Designing a minibinder against a DsrE family protein

How does a small protein grip a surface that is partly greasy, partly polar and partly charged? The site on this DsrE family protein, from a Myxococcales bacterium, mixes alanines and leucines with serines and acidic side chains, across helices and loops. Covering nonpolar groups releases water, but burying polar ones without partners carries a cost. Every structure and binding effect described here is a model's prediction, not an experimental finding.

Target sequence: MQEPELQIVLLSGPEDIQRATFGMASALAAASSGITVAVVLSMRGAYWAAPHASQGTSVPEFPTVETLMHELHALDVPILACSSCVDNYCPSPVNGDGLRTLRSGVERVGLGLVAIRMASARTIVC

Starting binder, 66 residues: MSEEERRRRRRRRRGRQVIFVLAREGGELVWRFIRAASLEEALAEARRQGIPDPRAERKVRRAFSQ

Co-folded model of the target and the binder:
């Protein structure tokens, strides 16, 4: 996996839909322009790692976060979820191996890799 | 897919913007994504995706308006 030019760390879940939407839409706009992007779901942002991550309200003129993530996956943008944050904030069923099921295209990541990338790539926290 | 192929795909996207368009597909509204570097390219992409909705065309024209 290539090192990203832009790392977007999403701390916001559905409780802050504007920040969550901005982070995902900005990631998609950057990737659509050819920038190498990675998205990291941490803290309440791990909510979005669930296979069906509904939201109550939407930002006018923007797709839902789920729709944006689907499009990011179609562009091969890695979406990574902090492992401990998934355990605490992702509302998905626990599967047979004791791990929460993640939406297709989301992989687990440790904070160590995220921190290293904060030192070497432009990082935006939302 | 290899990293070299991913780099080639990113280079092909250079200079494009993305436009979020809500289009009617059958009886349902569906989000579509138009990626283009110019108005002409954006309109051609909208036709290719089968988006005849006048609202979609207005949004595309607005995105490239100066």

The model cannot confidently place this starting binder on the target. Each trial edits the binder and is compared with the parent, meaning the best design so far.

1. Q: What does Leu22Lys do in the binder's first strand? A: It is predicted to be tolerated, making no real difference. A nonpolar side chain becomes a charged one, but neither version has a reliable placement. The parent stays.

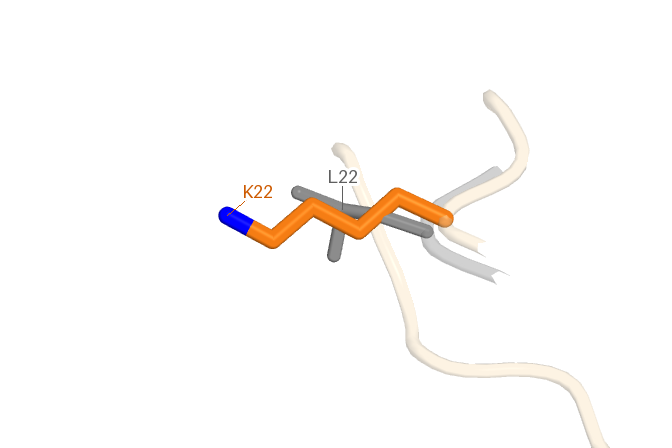
Leu22Lys, with no target residue near enough to draw; close-ups show the old side chain in gray, the new in orange and target residues in blue. Here and below, any dashes link polar atoms that lie close in one sampled model; the text follows the consensus of the predictions, so the two can differ.

2. Q: How does Arg16Asn fare in the loop before that strand? A: The prediction is that it is damaging, so it is dropped. Asparagine is shorter and uncharged, but with both placements uncertain, no contact explains the loss.

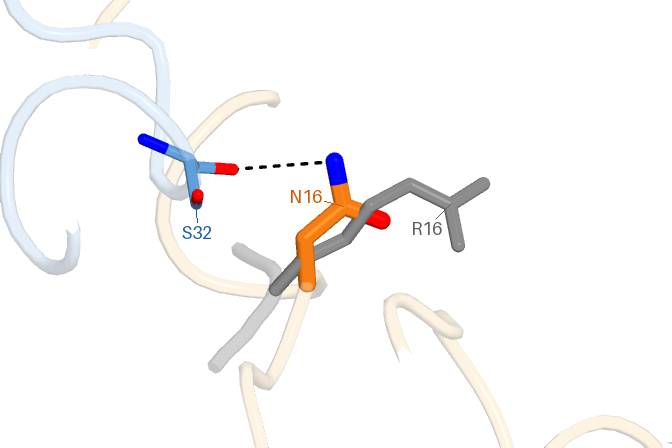
Arg16Asn with target Ser32.

3. Q: What follows from Trp31Tyr in the second strand? A: This edit is predicted to be damaging and is not kept. The aromatic surface shrinks, although neither design docks clearly enough to show what that costs.

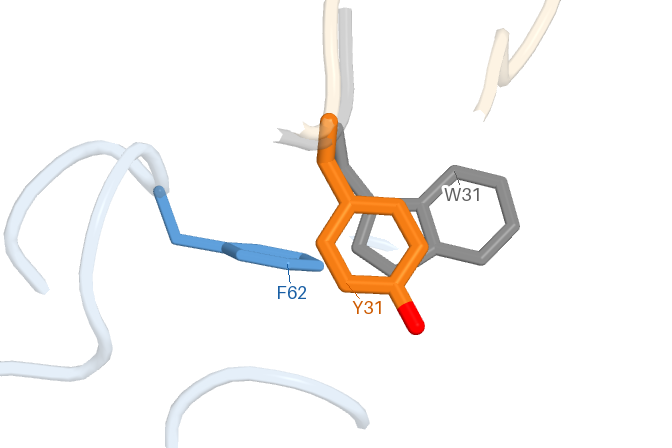
Trp31Tyr with target Phe62, the old binder laid onto the new pose.

4. Q: What about Arg7Gln/Arg9Lys/Gly15Leu, in the first helix and the following loop? A: Together they are predicted to be tolerated, with no clear gain. Removing one charge and a flexible glycine leaves the placement unresolved, and the parent stands.

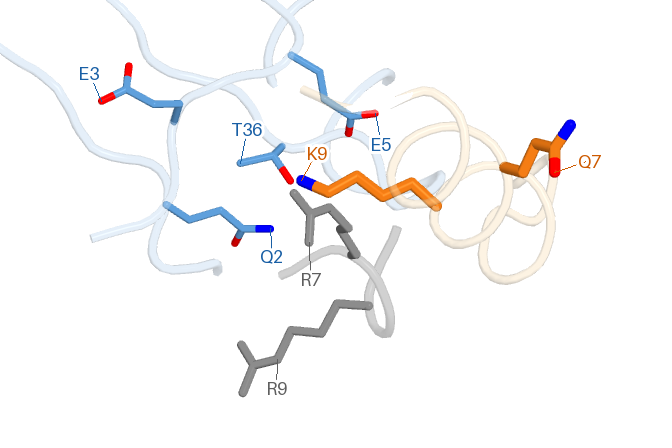
Arg9Lys and Arg7Gln with target Gln2, Glu3, Glu5 and Thr36, the old binder laid onto the new pose.

5. Q: How does Trp31Leu compare with the parent? A: A damaging effect is predicted, and tryptophan stays. Both smaller replacements have done worse in this parent, which suggests that the large ring helps, though no dependable contacts show how.

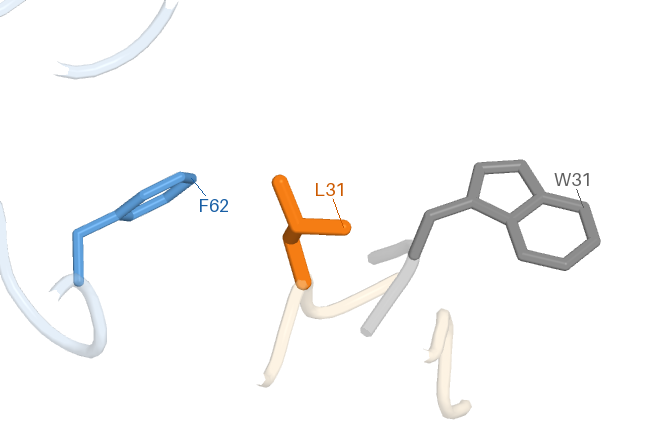
Trp31Leu with target Phe62, the old binder laid onto the new pose.

6. Q: What does Arg7Trp do in the first helix? A: It is predicted to be tolerated, leaving matters about level. Exchanging a charge for a broad ring produces no settled interface, so the edit is not carried forward.

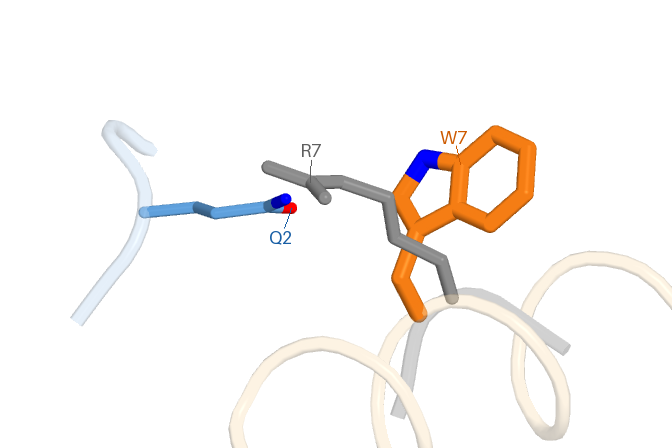
Arg7Trp with target Gln2.

7. Q: What comes of Glu3Gln/Arg13His in the first helix, with Lys59Arg in the third? A: The set is predicted to be tolerated, without improvement. All three positions remain polar, the binder still lacks a convincing placement, and the parent is retained.

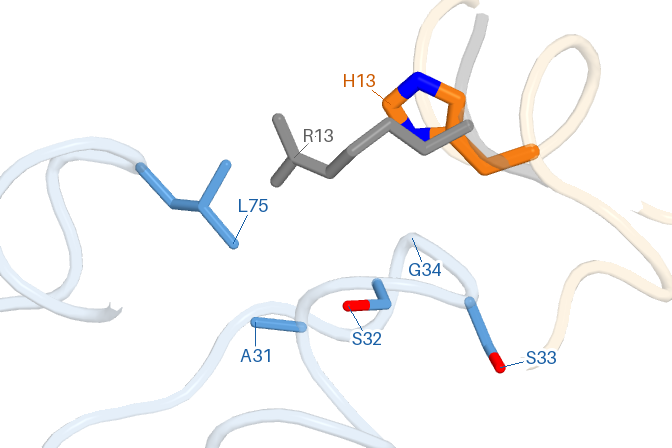
Arg13His with target Ala31, Ser32, Ser33, Gly34 and Leu75.

8. Q: What happens with Arg13Leu in the first helix? A: It is predicted to be advantageous, and becomes the parent. Where the arginine had no definable contacts, leucine rests against target Ser32 in a credible complex. A compact nonpolar side chain probably covers this small, uncharged residue more readily than arginine or histidine, although histidine was tried only alongside other edits.

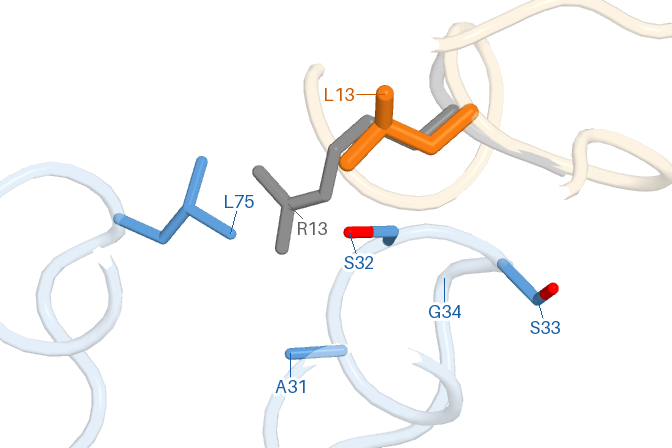
Arg13Leu with target Ala31, Ser32, Ser33, Gly34 and Leu75.

9. Q: How does the loop edit Arg16Lys fare? A: The model predicts it to be advantageous, and it is carried forward. Both residues make a backbone hydrogen bond to target Ser33, so the contacts do not explain the gain. Lysine keeps the positive charge that asparagine removed, but that earlier trial had a different parent.

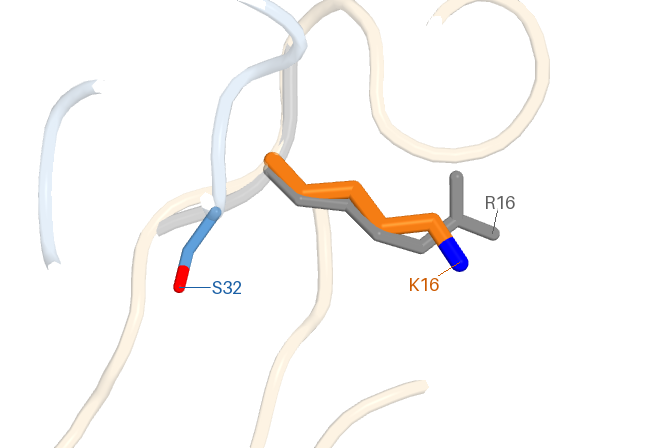
Arg16Lys with target Ser32.

10. Q: What does Arg9Gln/Val18Leu/Phe20Trp do across the first helix and first strand? A: The combination is predicted to be advantageous and makes the new parent. Binder Gln9 still touches target Leu75 and hydrogen-bonds to its backbone, but loses the arginine's salt bridge to target Asp76. Binder Arg6 now pairs with that aspartate, and binder Met1 lies against it.

In the strand, Leu18 keeps valine's contacts with target Ala29 and Ser32 and also reaches Leu28. Binder Trp20 retains phenylalanine's packing against target Ala25, Phe62 and Pro63, gives up Leu28 and Leu68, and adds a hydrogen bond to the backbone of Glu61, something phenylalanine's ring cannot donate. Elsewhere, binder Trp31 gains target Thr67, while binder Lys59 loses its salt bridge to target Glu61. The larger side chains may fill the shallow surface better, but no single edit can take the credit.

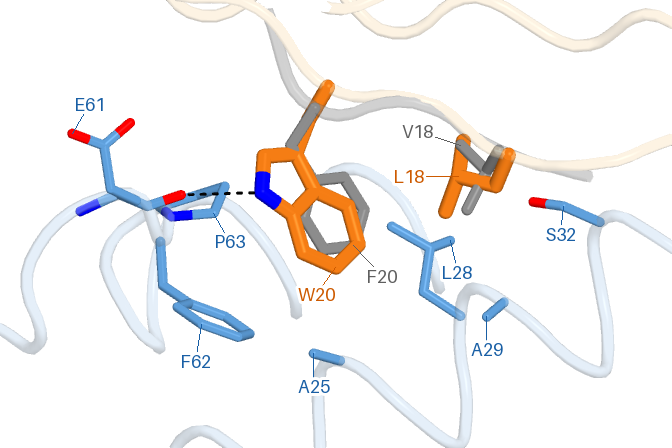
Phe20Trp and Val18Leu with target Ala25, Leu28, Ala29, Ser32, Glu61, Phe62 and Pro63.

11. Q: What is the effect of Met1Tyr at the binder's amino terminus? A: It is predicted to be severely damaging and is discarded. Methionine lies against target Asp76, whereas the tyrosine variant has no reliable placement at all. A rigid ring may fit less easily than a flexible chain, but one peripheral contact hardly explains so large a loss.

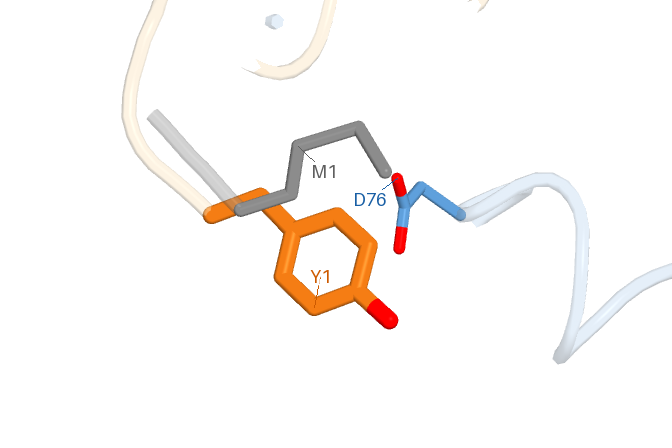
Met1Tyr with target Asp76.

12. Q: What does Pro52Thr do in a binder loop? A: An advantageous effect is predicted, and this becomes the parent. Neither residue touches the target consistently, and binder Trp31 loses its contact with target Thr67, so the contacts do not account for the gain. Releasing proline's backbone constraint might let the binder settle differently.

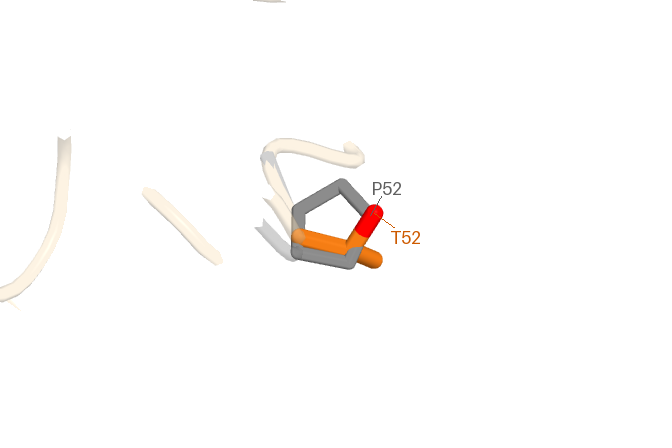
Pro52Thr, with no target residue near enough to draw.

13. Q: How does Trp31Tyr fare in the present parent? A: Here it is predicted to be tolerated, with little change. Tryptophan covers target Glu61, Phe62 and Pro63, and tyrosine keeps the last two. A smaller ring appears sufficient here, although the same edit hurt the starting binder, so its effect seems to depend on the surrounding sequence. Tryptophan stays.

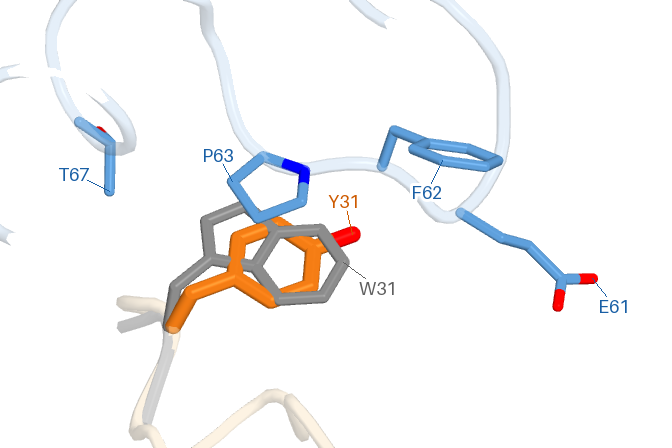
Trp31Tyr with target Glu61, Phe62, Pro63 and Thr67.

14. Q: What comes of Leu13Arg/Phe33Tyr/Lys59Glu, spanning the first helix, second strand and third helix? A: Together they are predicted to be heavily damaging, and the parent is kept. Beforehand, binder Leu13 touches target Ser32, binder Phe33 sits among target Leu28, Pro63, Thr67 and Glu71, and binder Lys59 only grazes target Glu61. Afterwards, the placement is uncertain. Undoing trial 8 is one plausible cause, but the added hydroxyl or a negative charge near target Glu61 could also contribute.

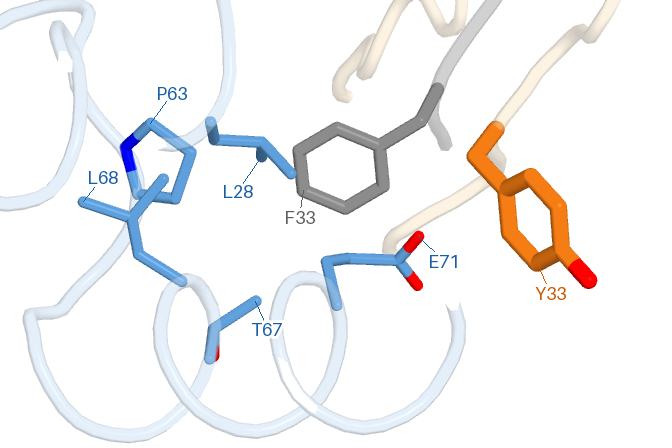
Phe33Tyr with target Leu28, Pro63, Thr67, Leu68 and Glu71, the variant laid onto the earlier design's pose.

15. Q: What does Arg35Pro do in the second strand? A: It is predicted to be strongly damaging and is rejected. The arginine hydrogen-bonds to target Ser32, lies against Ser32 and Leu75, and forms a salt bridge with Glu71. With proline, no dependable complex remains. Proline offers neither the reach nor the charge, and may also distort the strand.

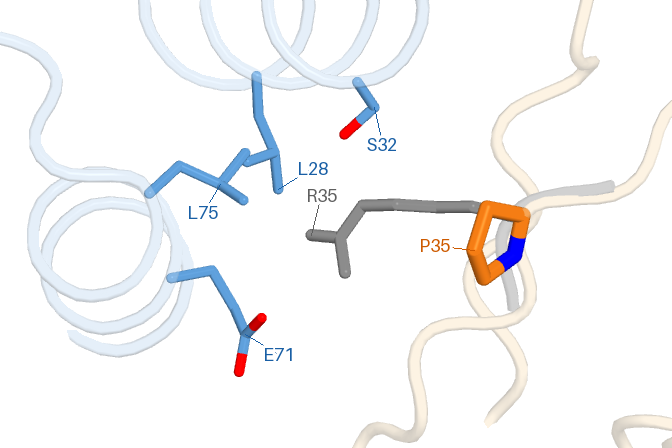
Arg35Pro with target Leu28, Ser32, Glu71 and Leu75, the variant laid onto the earlier design's pose.

16. Q: And Arg35Trp at the same position? A: The predicted effect is very damaging, so arginine stays. Tryptophan suits a strand and offers ample packing surface, yet the model again cannot place the binder with confidence. Both replacements remove the charge that pairs with target Glu71, suggesting that this position needs arginine's combination of length, charge and hydrogen bonding.

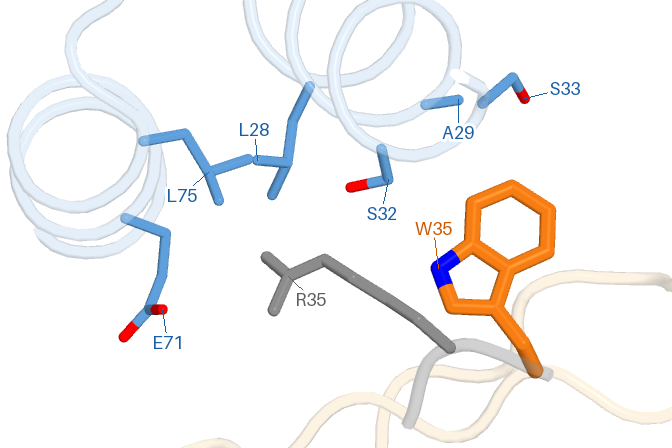
Arg35Trp with target Leu28, Ala29, Ser32, Ser33, Glu71 and Leu75.

17. Q: How does Phe33Leu fare in the second strand? A: This edit is predicted to be severely damaging and is not kept. Phenylalanine spans target Leu28, Pro63, Thr67 and Glu71, while the leucine variant has no trustworthy placement. Being nonpolar appears insufficient, and the flat ring probably matches this hollow. Tyrosine also appeared in a losing design, but its own effect was not isolated.

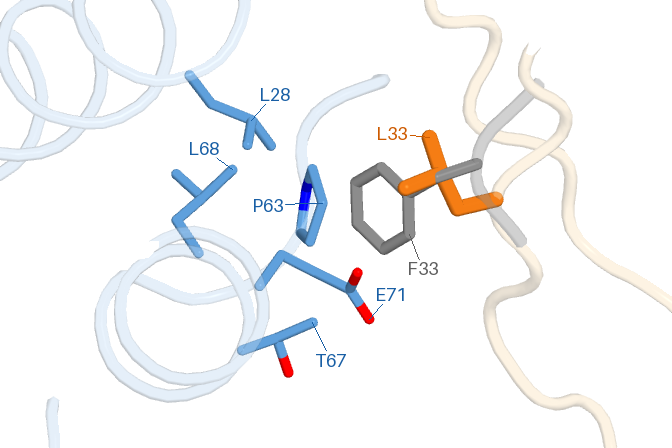
Phe33Leu with target Leu28, Pro63, Thr67, Leu68 and Glu71.

The best design overall comes from trial 12 and carries Arg9Gln/Arg13Leu/Arg16Lys/Val18Leu/Phe20Trp/Pro52Thr. It is predicted to be far better than the start, with a confidently modelled interface.

Final binder: MSEEERRRQRRRLRGKQLIWVLAREGGELVWRFIRAASLEEALAEARRQGITDPRAERKVRRAFSQ

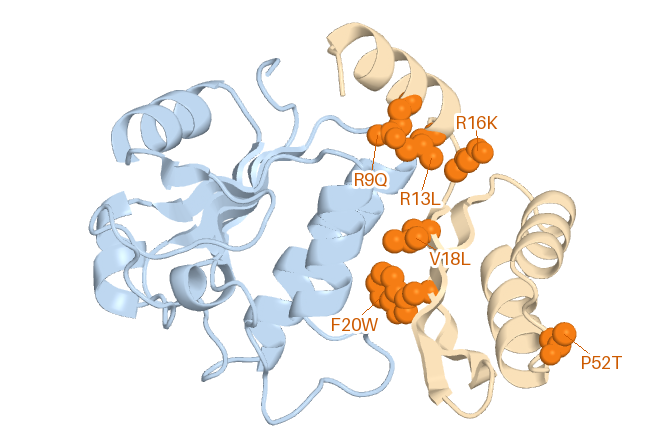
The whole final complex, with the target pale blue, the binder pale orange and side chains that differ from the start as orange spheres.

For this target, the predictions favor a nonpolar center presented by the binder's two strands. Binder Phe33 fills the space between target Leu28 and Pro63, and binder Arg35 reaches target Ser32 and Glu71. These are the clearest side-chain requirements. Binder Leu13 supplies compact nonpolar cover for target Ser32. Leu18 and Trp20, favored as part of a group, cover the target's small helical residues and its Phe62–Pro63 loop, while binder position 31 accepts either tryptophan or tyrosine in the final design.

Around that center, the model favors polar partners: binder Arg6 with target Asp76, Gln9 with the backbone of target Leu75, Arg10 with target Thr36, Arg14 with the backbone of target Gly34, and Lys16 with target Ser33. Most of these were never tested alone in a settled complex. Binder Thr52 is preferred to proline despite making no lasting contact. The predictions argue against leucine at binder position 33, proline or tryptophan at 35, tyrosine at 1 and a return to arginine at 13.